Side-chain replacements in a minibinder against a Burkholderia RHS protein

The surface this binder covers is largely helical, with arginines and a lysine set among aliphatic side chains and a few acidic ones. It belongs to an RHS repeat-associated core domain-containing protein from Burkholderia. The 94-residue minibinder meets it mainly through helix 4, the end of helix 2 and the loop after helix 2. All structures here are models, and every effect on binding is computed from them, not measured.

Target sequence: MHYNRYRYYDPNSGRFICKDPIGLAGGLNLYQYVPNPVQWTDPTGLTRCCCPSLLPGEGDVGKYRDLKRAGSTGDNLTPHHIPSDAYMEGIGVPNYTRGDGVSINMEMPSTGGRHRQTSSYGTSPDLTMTPRDVLAQDIRDARRIYQRQNCYTSKIRAGLQQVIAQNKAQYPSTFGKGQ

Starting binder, the initial running best: DTAERQEKALEEVKKLFEEGKIEEMLIVALNELDALEKSRGSKSDFEFGERMIEALEYFVENASPKDKPLIKIVLQAYQPNMEFAKEVKRRLDQ

Structure prediction before any mutation:
Amino acid sequence: MHYNRYRYYDPNSGRFICKDPIGLAGGLNLYQYVPNPVQWTDPTGLTRCCCPSLLPGEGDVGKYRDLKRAGSTGDNLTPHHIPSDAYMEGIGVPNYTRGDGVSINMEMPSTGGRHRQTSSYGTSPDLTMTPRDVLAQDIRDARRIYQRQNCYTSKIRAGLQQVIAQNKAQYPSTFGKGQ
Amino acid sequence: DTAERQEKALEEVKKLFEEGKIEEMLIVALNELDALEKSRGSKSDFEFGERMIEALEYFVENASPKDKPLIKIVLQAYQPNMEFAKEVKRRLDQ
Repeated sequence: MHYNRYRYYDPNSGRFICKDPIGLAGGLNLYQYVPNPVQWTDPTGLTRCCCPSLLPGEGDVGKYRDLKRAGSTGDNLTPHHIPSDAYMEGIGVPNYTRGDGVSINMEMPSTGGRHRQTSSYGTSPDLTMTPRDVLAQDIRDARRIYQRQNCYTSKIRAGLQQVIAQNKAQYPSTFGKGQ
Repeated sequence: DTAERQEKALEEVKKLFEEGKIEEMLIVALNELDALEKSRGSKSDFEFGERMIEALEYFVENASPKDKPLIKIVLQAYQPNMEFAKEVKRRLDQ
């Protein structure tokens, strides 16, 4: 397999279009860049064993304030709200505070860190979306970011599962069926 | 609107495939599949995504041998994203 066969020029962005990181890293041997067929019965099983660029504590999940307290100055982490703080406040979730919002630690946004790459970064939320759809969108967005960087490890997958579970537990009237 | 753009894209990929413009066809498909990843994931969004995947599967089967690997790489890159989106919805329903 020739390395340059996987790059395409995108005239709209002025960049080469890169292959999905999973297609490069998801093979039986991660360093041979031989794509595996996607396991259609367990698509969430497409994880890497390791990623050297993951920071200590990246992928930890909890309340925003708890993640901030557990961190230290200069650890290069920022807790990312899922759903965003602006969305949760904008729809008026009862008893919600920014500090209570379920978050996942991500590489901080300086110089294009993973938190800066999220679709919610620096944008206003769509308050017409249901809470379940926003949660699902933000989970898929986070997965996309880690996959594109060959960093969608089992820790990140488990973290995103915890984001779903903790939101359901903390805000059951918001994320319950029919919402 | 989004649905109109999606229908135009499906027609355009079919046209470009029939004209043998495989790289241009894949750029259109990639742009729409990437936009779908950022969408809210409505029922119509999932239906569009499945139709695009089905089109790519058809194109793989009917492409010249030199073009099949390129189309397969795009298909394999995005098909898992559709399956992951379904898994997230199932976990919300648990």

1. Arg91Pro replaces an arginine in binder helix 4 that rests against the target's Gln161 and Ile164, lies near Arg157 and hydrogen-bonds to Lys168 through its backbone. Which should bind more strongly, the mutant or the running best? The running best is predicted to, by a wide margin. The mutant cannot be placed reliably on the target, probably because proline, lacking an amide hydrogen, disrupts the helix.

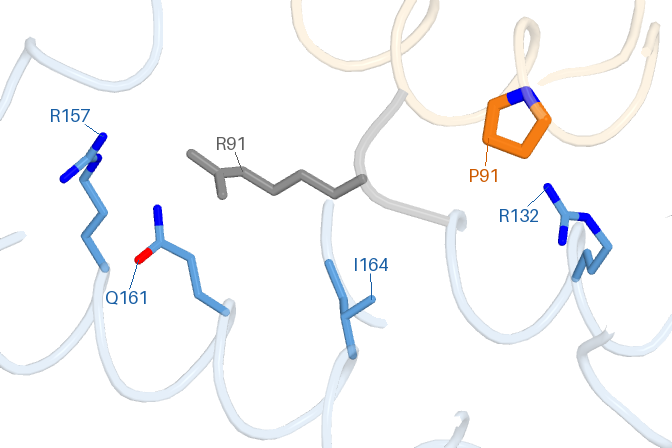
Arg91Pro overlaid on the earlier pose, with the old side chain gray, the new one orange and target Arg132, Arg157, Gln161 and Ile164 blue. The close-ups each come from a single predicted structure, whose polar contacts are dashed; some don't hold up in repeat predictions, and the text doesn't count them.

2. Asn81Phe replaces a helix 4 asparagine that hydrogen-bonds to the target's Arg143. Does it impair binding? No, predicted binding improves greatly, and the mutant becomes the running best. Phe81 lies against target Arg140, and the binder shifts so that its Glu37 and Lys38 touch target Arg144, with Glu37 also pairing with Arg148. Arginine offers a broad face to an aromatic ring, which may favor this new seating.

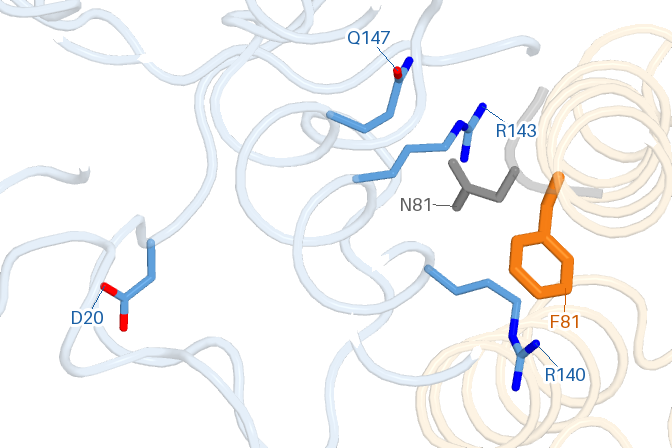
Asn81Phe with target Asp20, Arg140, Arg143 and Gln147.

3. Leu92Lys replaces a helix 4 leucine that nestles against the target's Leu135 and Ile164 while its backbone hydrogen-bonds to Arg132 and Lys168. Does the mutant gain or lose affinity? It is predicted to lose a great deal. No dependable binding arrangement emerges. A positive charge probably suits neither the hydrophobic patch nor its basic rim.

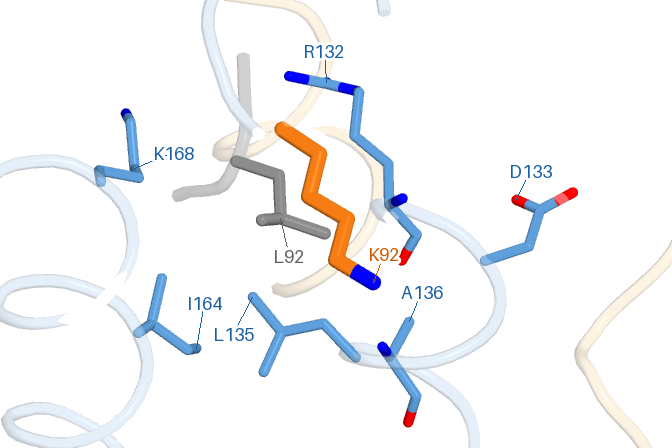
Leu92Lys overlaid on the earlier pose, with target Arg132, Leu135, Ile164 and Lys168.

4. The binder's loop residue Arg40 forms a salt bridge with the target's Asp126, touches Met129 and makes a backbone hydrogen bond to Arg140. What happens to binding with Arg40Met? It is expected to deteriorate sharply. Methionine only grazes target Arg140, and binder Glu37 and Lys38 lose contacts, although Arg91 gains a hydrogen bond to target Gln161. The salt bridge likely anchors this loop and its neighbors.

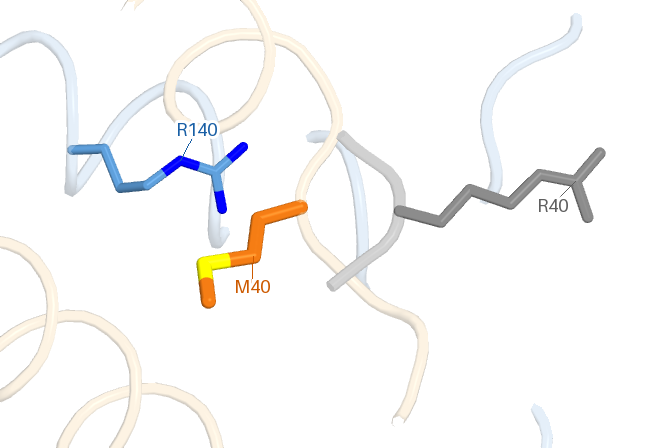
Arg40Met with target Arg140, the earlier binder overlaid on the new pose.

5. Glu37Asp shortens a helix 2 glutamate that lies along the target's Arg144 and pairs with Arg148. Does it give the target a stronger partner than the running best? No, the prediction is a far weaker one, with no trustworthy placement. Since the charge is unchanged, the likely causes are aspartate's shorter reach and its poorer fit in a helix.

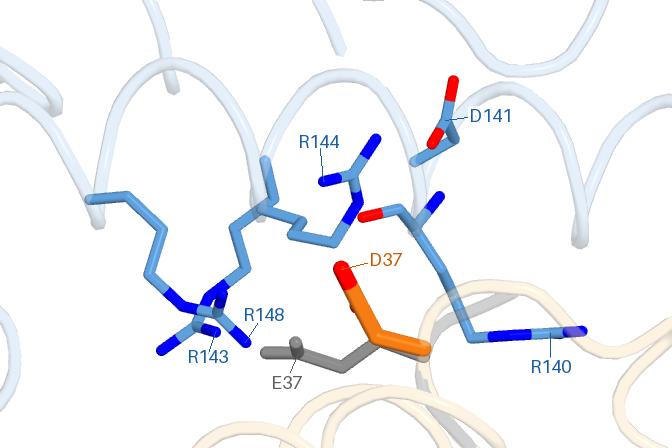
Glu37Asp overlaid on the earlier pose, with target Arg143, Arg144 and Arg148.

6. Arg40Asn removes the loop arginine that engages the target's Asp126, Met129 and Arg140. How does the mutant rank against the running best? The running best is predicted to bind more strongly. Asparagine still touches Met129 and adds a hydrogen bond to target Gln137, but the links to Asp126 and Arg140 disappear. A short, neutral amide apparently makes up for only part of what arginine supplies.

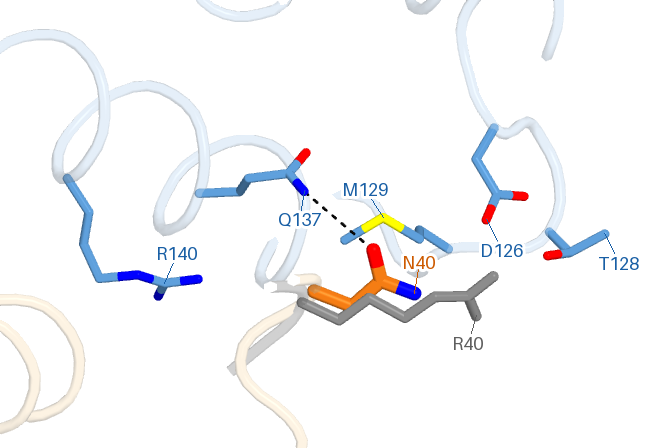
Arg40Asn with target Asp126, Met129, Gln137 and Arg140.

7. Lys38His replaces a helix 2 lysine that leans on the target's Arg144, despite their like charges, and hydrogen-bonds to Gln137 through its backbone. Does it impair binding? Yes, modelled binding is weaker. Histidine keeps both contacts and adds a hydrogen bond to Arg144, so the contacts do not explain the loss.

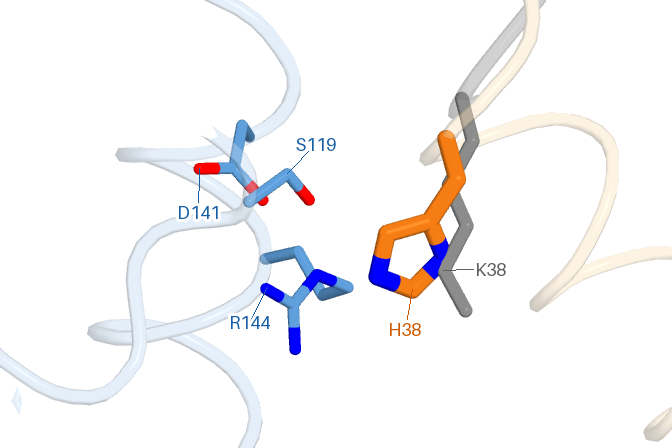
Lys38His with target Ser119, Asp141 and Arg144.

8. Lys38Asp reverses the charge of that same lysine beside the target's Arg144 and Gln137. Is affinity gained or lost? Computed affinity falls steeply. Aspartate pairs with target Arg5 instead of Arg144, and the binder moves. Its Asp34 reaches target Tyr6 and Lys19, while its Ser39 and Arg40 lose backbone hydrogen bonds to target Gln137 and Arg140. The new charge may draw the binder into a poorer position.

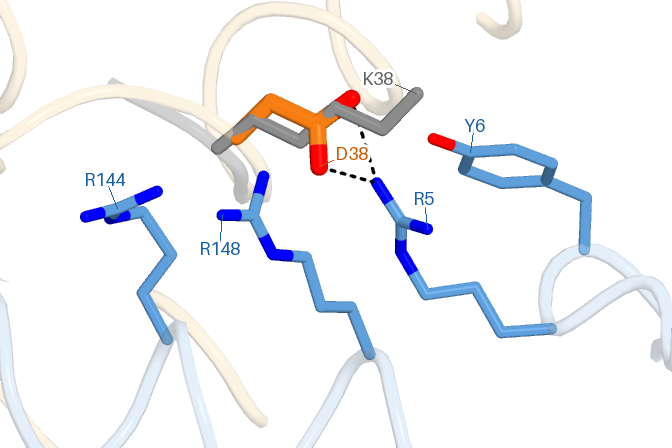
Lys38Asp with target Arg5, Tyr6, Arg144 and Arg148, the earlier binder overlaid on the new pose.

9. Leu92Tyr puts an aromatic ring in place of the leucine touching the target's Leu135 and Ile164. What becomes of binding? It is predicted to deteriorate severely. The mutant's position on the target is uncertain, and tyrosine is plausibly too bulky, or too polar at its tip, for this aliphatic patch.

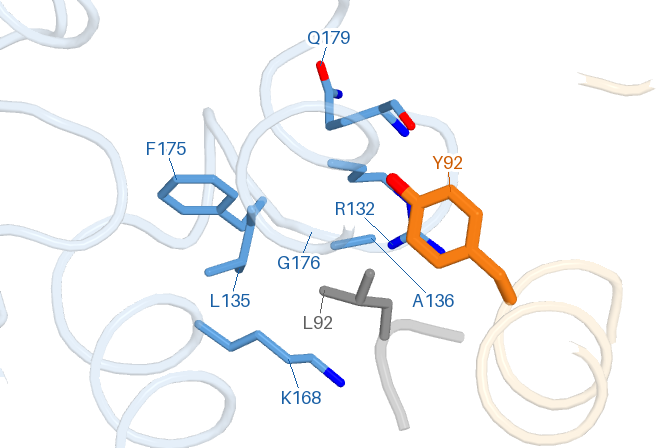
Leu92Tyr overlaid on the earlier pose, with target Arg132, Leu135, Lys168 and Phe175.

10. Arg91Leu replaces the helix 4 arginine that lies on the target's Gln161 and Ile164, its backbone hydrogen-bonded to Lys168. Is this mutant a stronger partner than the running best? Yes, it is predicted to be stronger, and the replacement is carried forward. Leucine preserves those contacts, while binder Pro80 meets target Gly45 and binder Glu83 pairs with target Arg157. Shedding a positive charge near a basic surface, without losing packing, is the likely benefit.

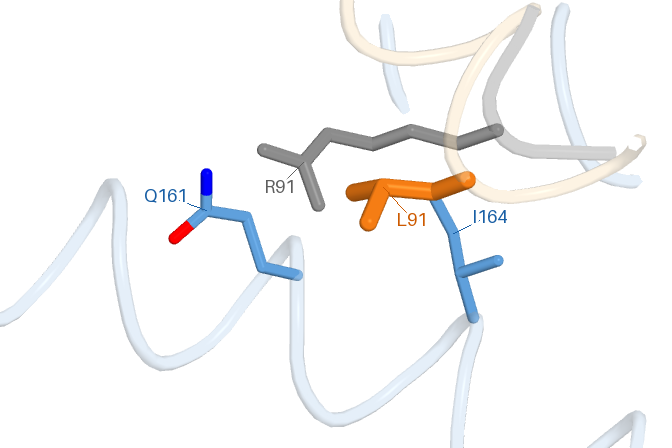
Arg91Leu with target Gln161 and Ile164.

11. Pro80Gly removes a helix 4 proline that sits against the target's Thr44 and Gly45. Which should bind more strongly, this mutant or the running best? The mutant is predicted to, and it becomes the running best. The Gly80 backbone hydrogen-bonds to target Arg143, and the binder's Ile27 and Leu30 both reach the target's own Leu30. Removing the rigid ring may let the binder settle closer.

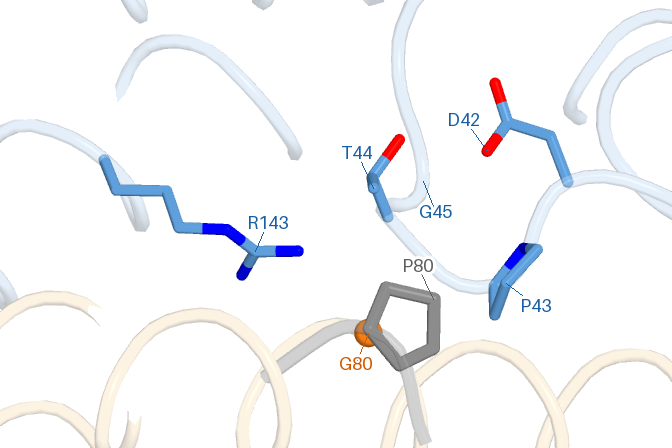
Pro80Gly with target Pro43, Thr44, Gly45 and Arg143.

12. Glu87Asn replaces a helix 4 glutamate that hydrogen-bonds to the target's Gln161. Does binding suffer? Yes, predicted binding is badly impaired. Asparagine finds no lasting partner, and the binder shifts. Its Ile73 moves from target Trp40 to target Leu30, its Ile27 leaves that leucine, and its Glu83 parts from target Arg157. Glutamate's length, its charge or both probably help seat helix 4.

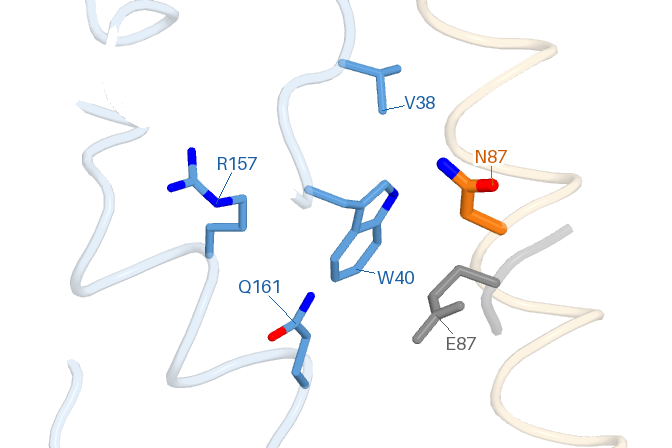
Glu87Asn with target Val38, Trp40, Arg157 and Gln161.

13. Gln76Met replaces a helix 4 glutamine that rests on the target's Trp40 and hydrogen-bonds to that residue's backbone. Does the mutant gain or lose affinity? Neither; predicted affinity is about the same, and the running best stands. Methionine only brushes target Pro35, and binder Ile27 loses touch with target Leu30. The lost contacts seem to contribute little.

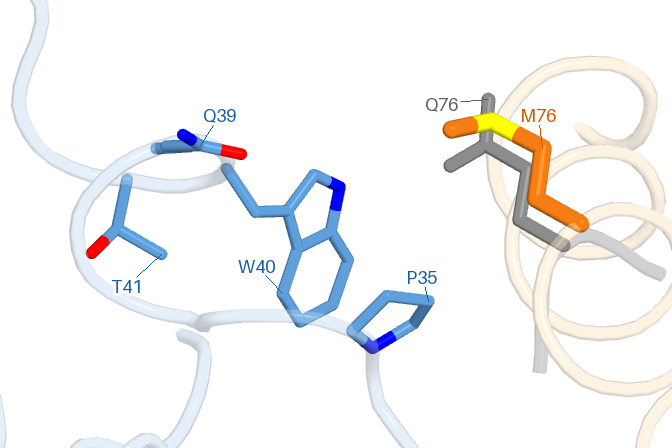
Gln76Met with target Pro35, Gln39, Trp40 and Thr41.

14. Lys38Ser trims the helix 2 lysine that contacts the target's Arg144 and Gln137. What happens to binding? It is expected to stay roughly level, so lysine remains. Serine keeps both contacts, suggesting that positive charge is unnecessary here. The binder shifts, and its Ile27, Ile73 and Glu83 release target Leu30, Trp40 and Arg157, respectively. Glu87Asn breaks these same contacts, so its predicted penalty more likely arises at position 87 itself.

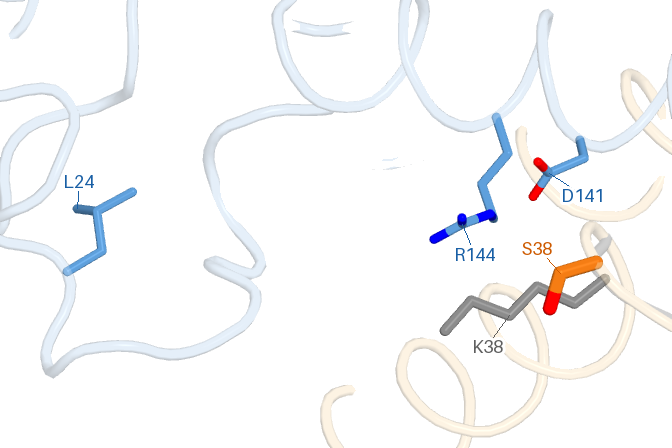
Lys38Ser with target Leu24, Asp141 and Arg144.

15. Lys38Arg puts a larger basic group in place of the lysine beside the target's Arg144 and Gln137. Does the target get a stronger partner? No, the prediction is a roughly equivalent one, and the running best is unchanged. Arginine reproduces lysine's contacts, though binder Ile27 slips off target Leu30. Like charge beside Arg144 appears tolerable.

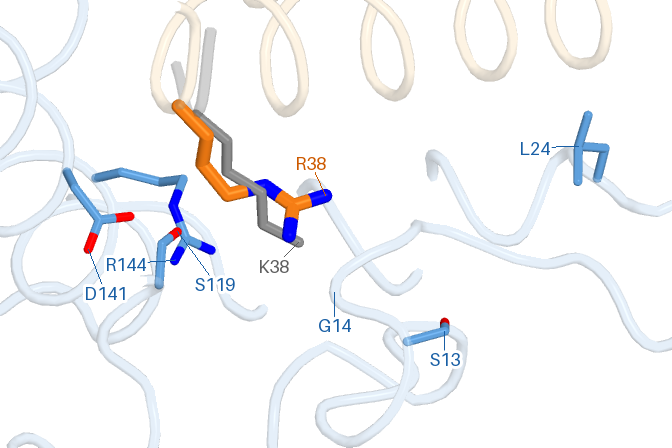
Lys38Arg with target Leu24, Ser119, Asp141 and Arg144.

16. Leu92Ile changes the branching of the side chain on the target's Leu135 and Ile164. Does the mutant or the running best bind more strongly? Neither; they look equivalent in the models, and leucine stays. Isoleucine covers the same patch plus target Arg132 and Ala136, keeping the backbone hydrogen bond to Lys168 but not to Arg132. As the binder shifts, its Val88 gains target Ile139, while its Ile27, Glu83 and Phe84 lose contacts. Given the lysine and tyrosine results, a medium aliphatic side chain seems to be what matters.

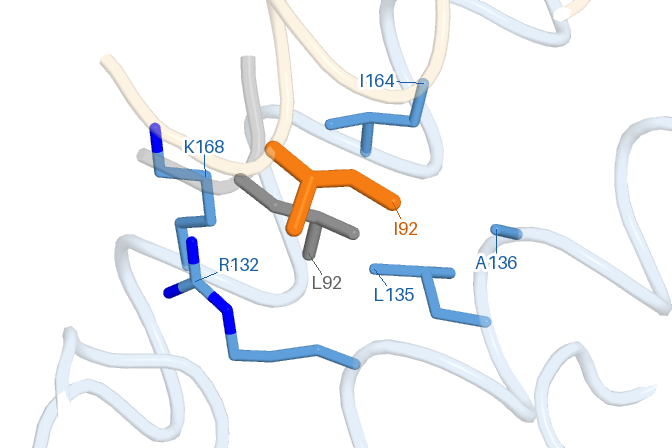
Leu92Ile with target Arg132, Leu135, Ala136, Ile164 and Lys168.

17. Leu91Gln puts an amide where leucine touches the target's Gln161 and Ile164. Does it impair binding? No, predicted binding is essentially intact, and the running best keeps leucine. Glutamine retains the packing and hydrogen-bonds to the Gln161 backbone. Binder Ile73 gains a contact, while Ile27 and Phe84 lose contacts and Glu83 loses its salt bridge. Leucine's advantage over arginine therefore probably reflects neutrality more than hydrophobicity.

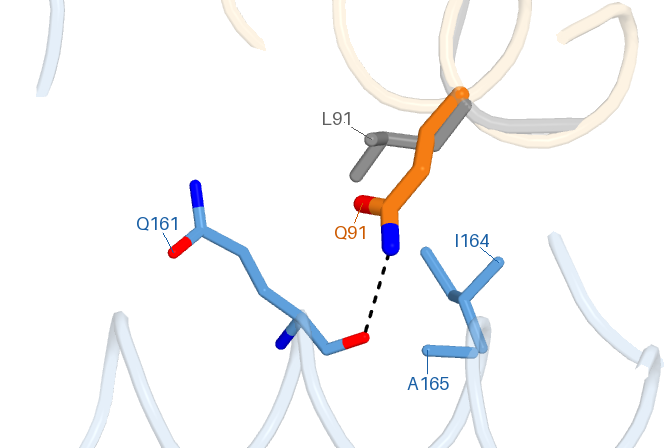
Leu91Gln with target Gln161, Ile164 and Ala165.

The best design overall carries Asn81Phe, Arg91Leu and Pro80Gly, and is predicted to bind far more strongly than the starting binder.

Final sequence: DTAERQEKALEEVKKLFEEGKIEEMLIVALNELDALEKSRGSKSDFEFGERMIEALEYFVENASPKDKPLIKIVLQAYQGFMEFAKEVKRLLDQ

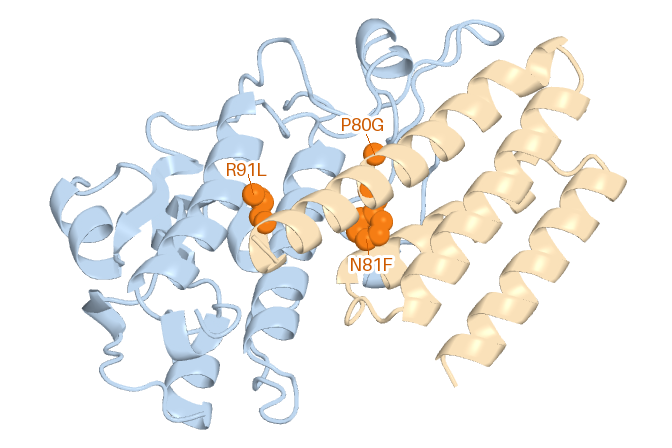
The whole final complex, with the target pale blue, the binder pale orange and the replaced residues Gly80, Phe81 and Leu91 as orange spheres.

The predictions favor a binder that lays helix 4 across the target's aliphatic patch and the arginines around it. Binder Phe84, Val88 and Leu92 cover target Leu135, Ala136, Ile139, Leu160 and Ile164, with leucine or isoleucine serving at 92. Along the same helix, the models prefer glycine to proline at 80, phenylalanine at 81 against target Arg140, glutamate at 87 reaching target Gln161, and a neutral, helix-compatible residue such as leucine or glutamine at 91.

In helix 2 and its loop, they favor long charged side chains: Glu37 among the target's arginines and Arg40 opposite target Asp126. Binder position 38 accepts lysine, arginine or serine, and 76 accepts glutamine or methionine. The predictions argue against proline at 91, lysine or tyrosine at 92, histidine or aspartate at 38, aspartate at 37, asparagine at 87, and giving up the salt bridge at 40.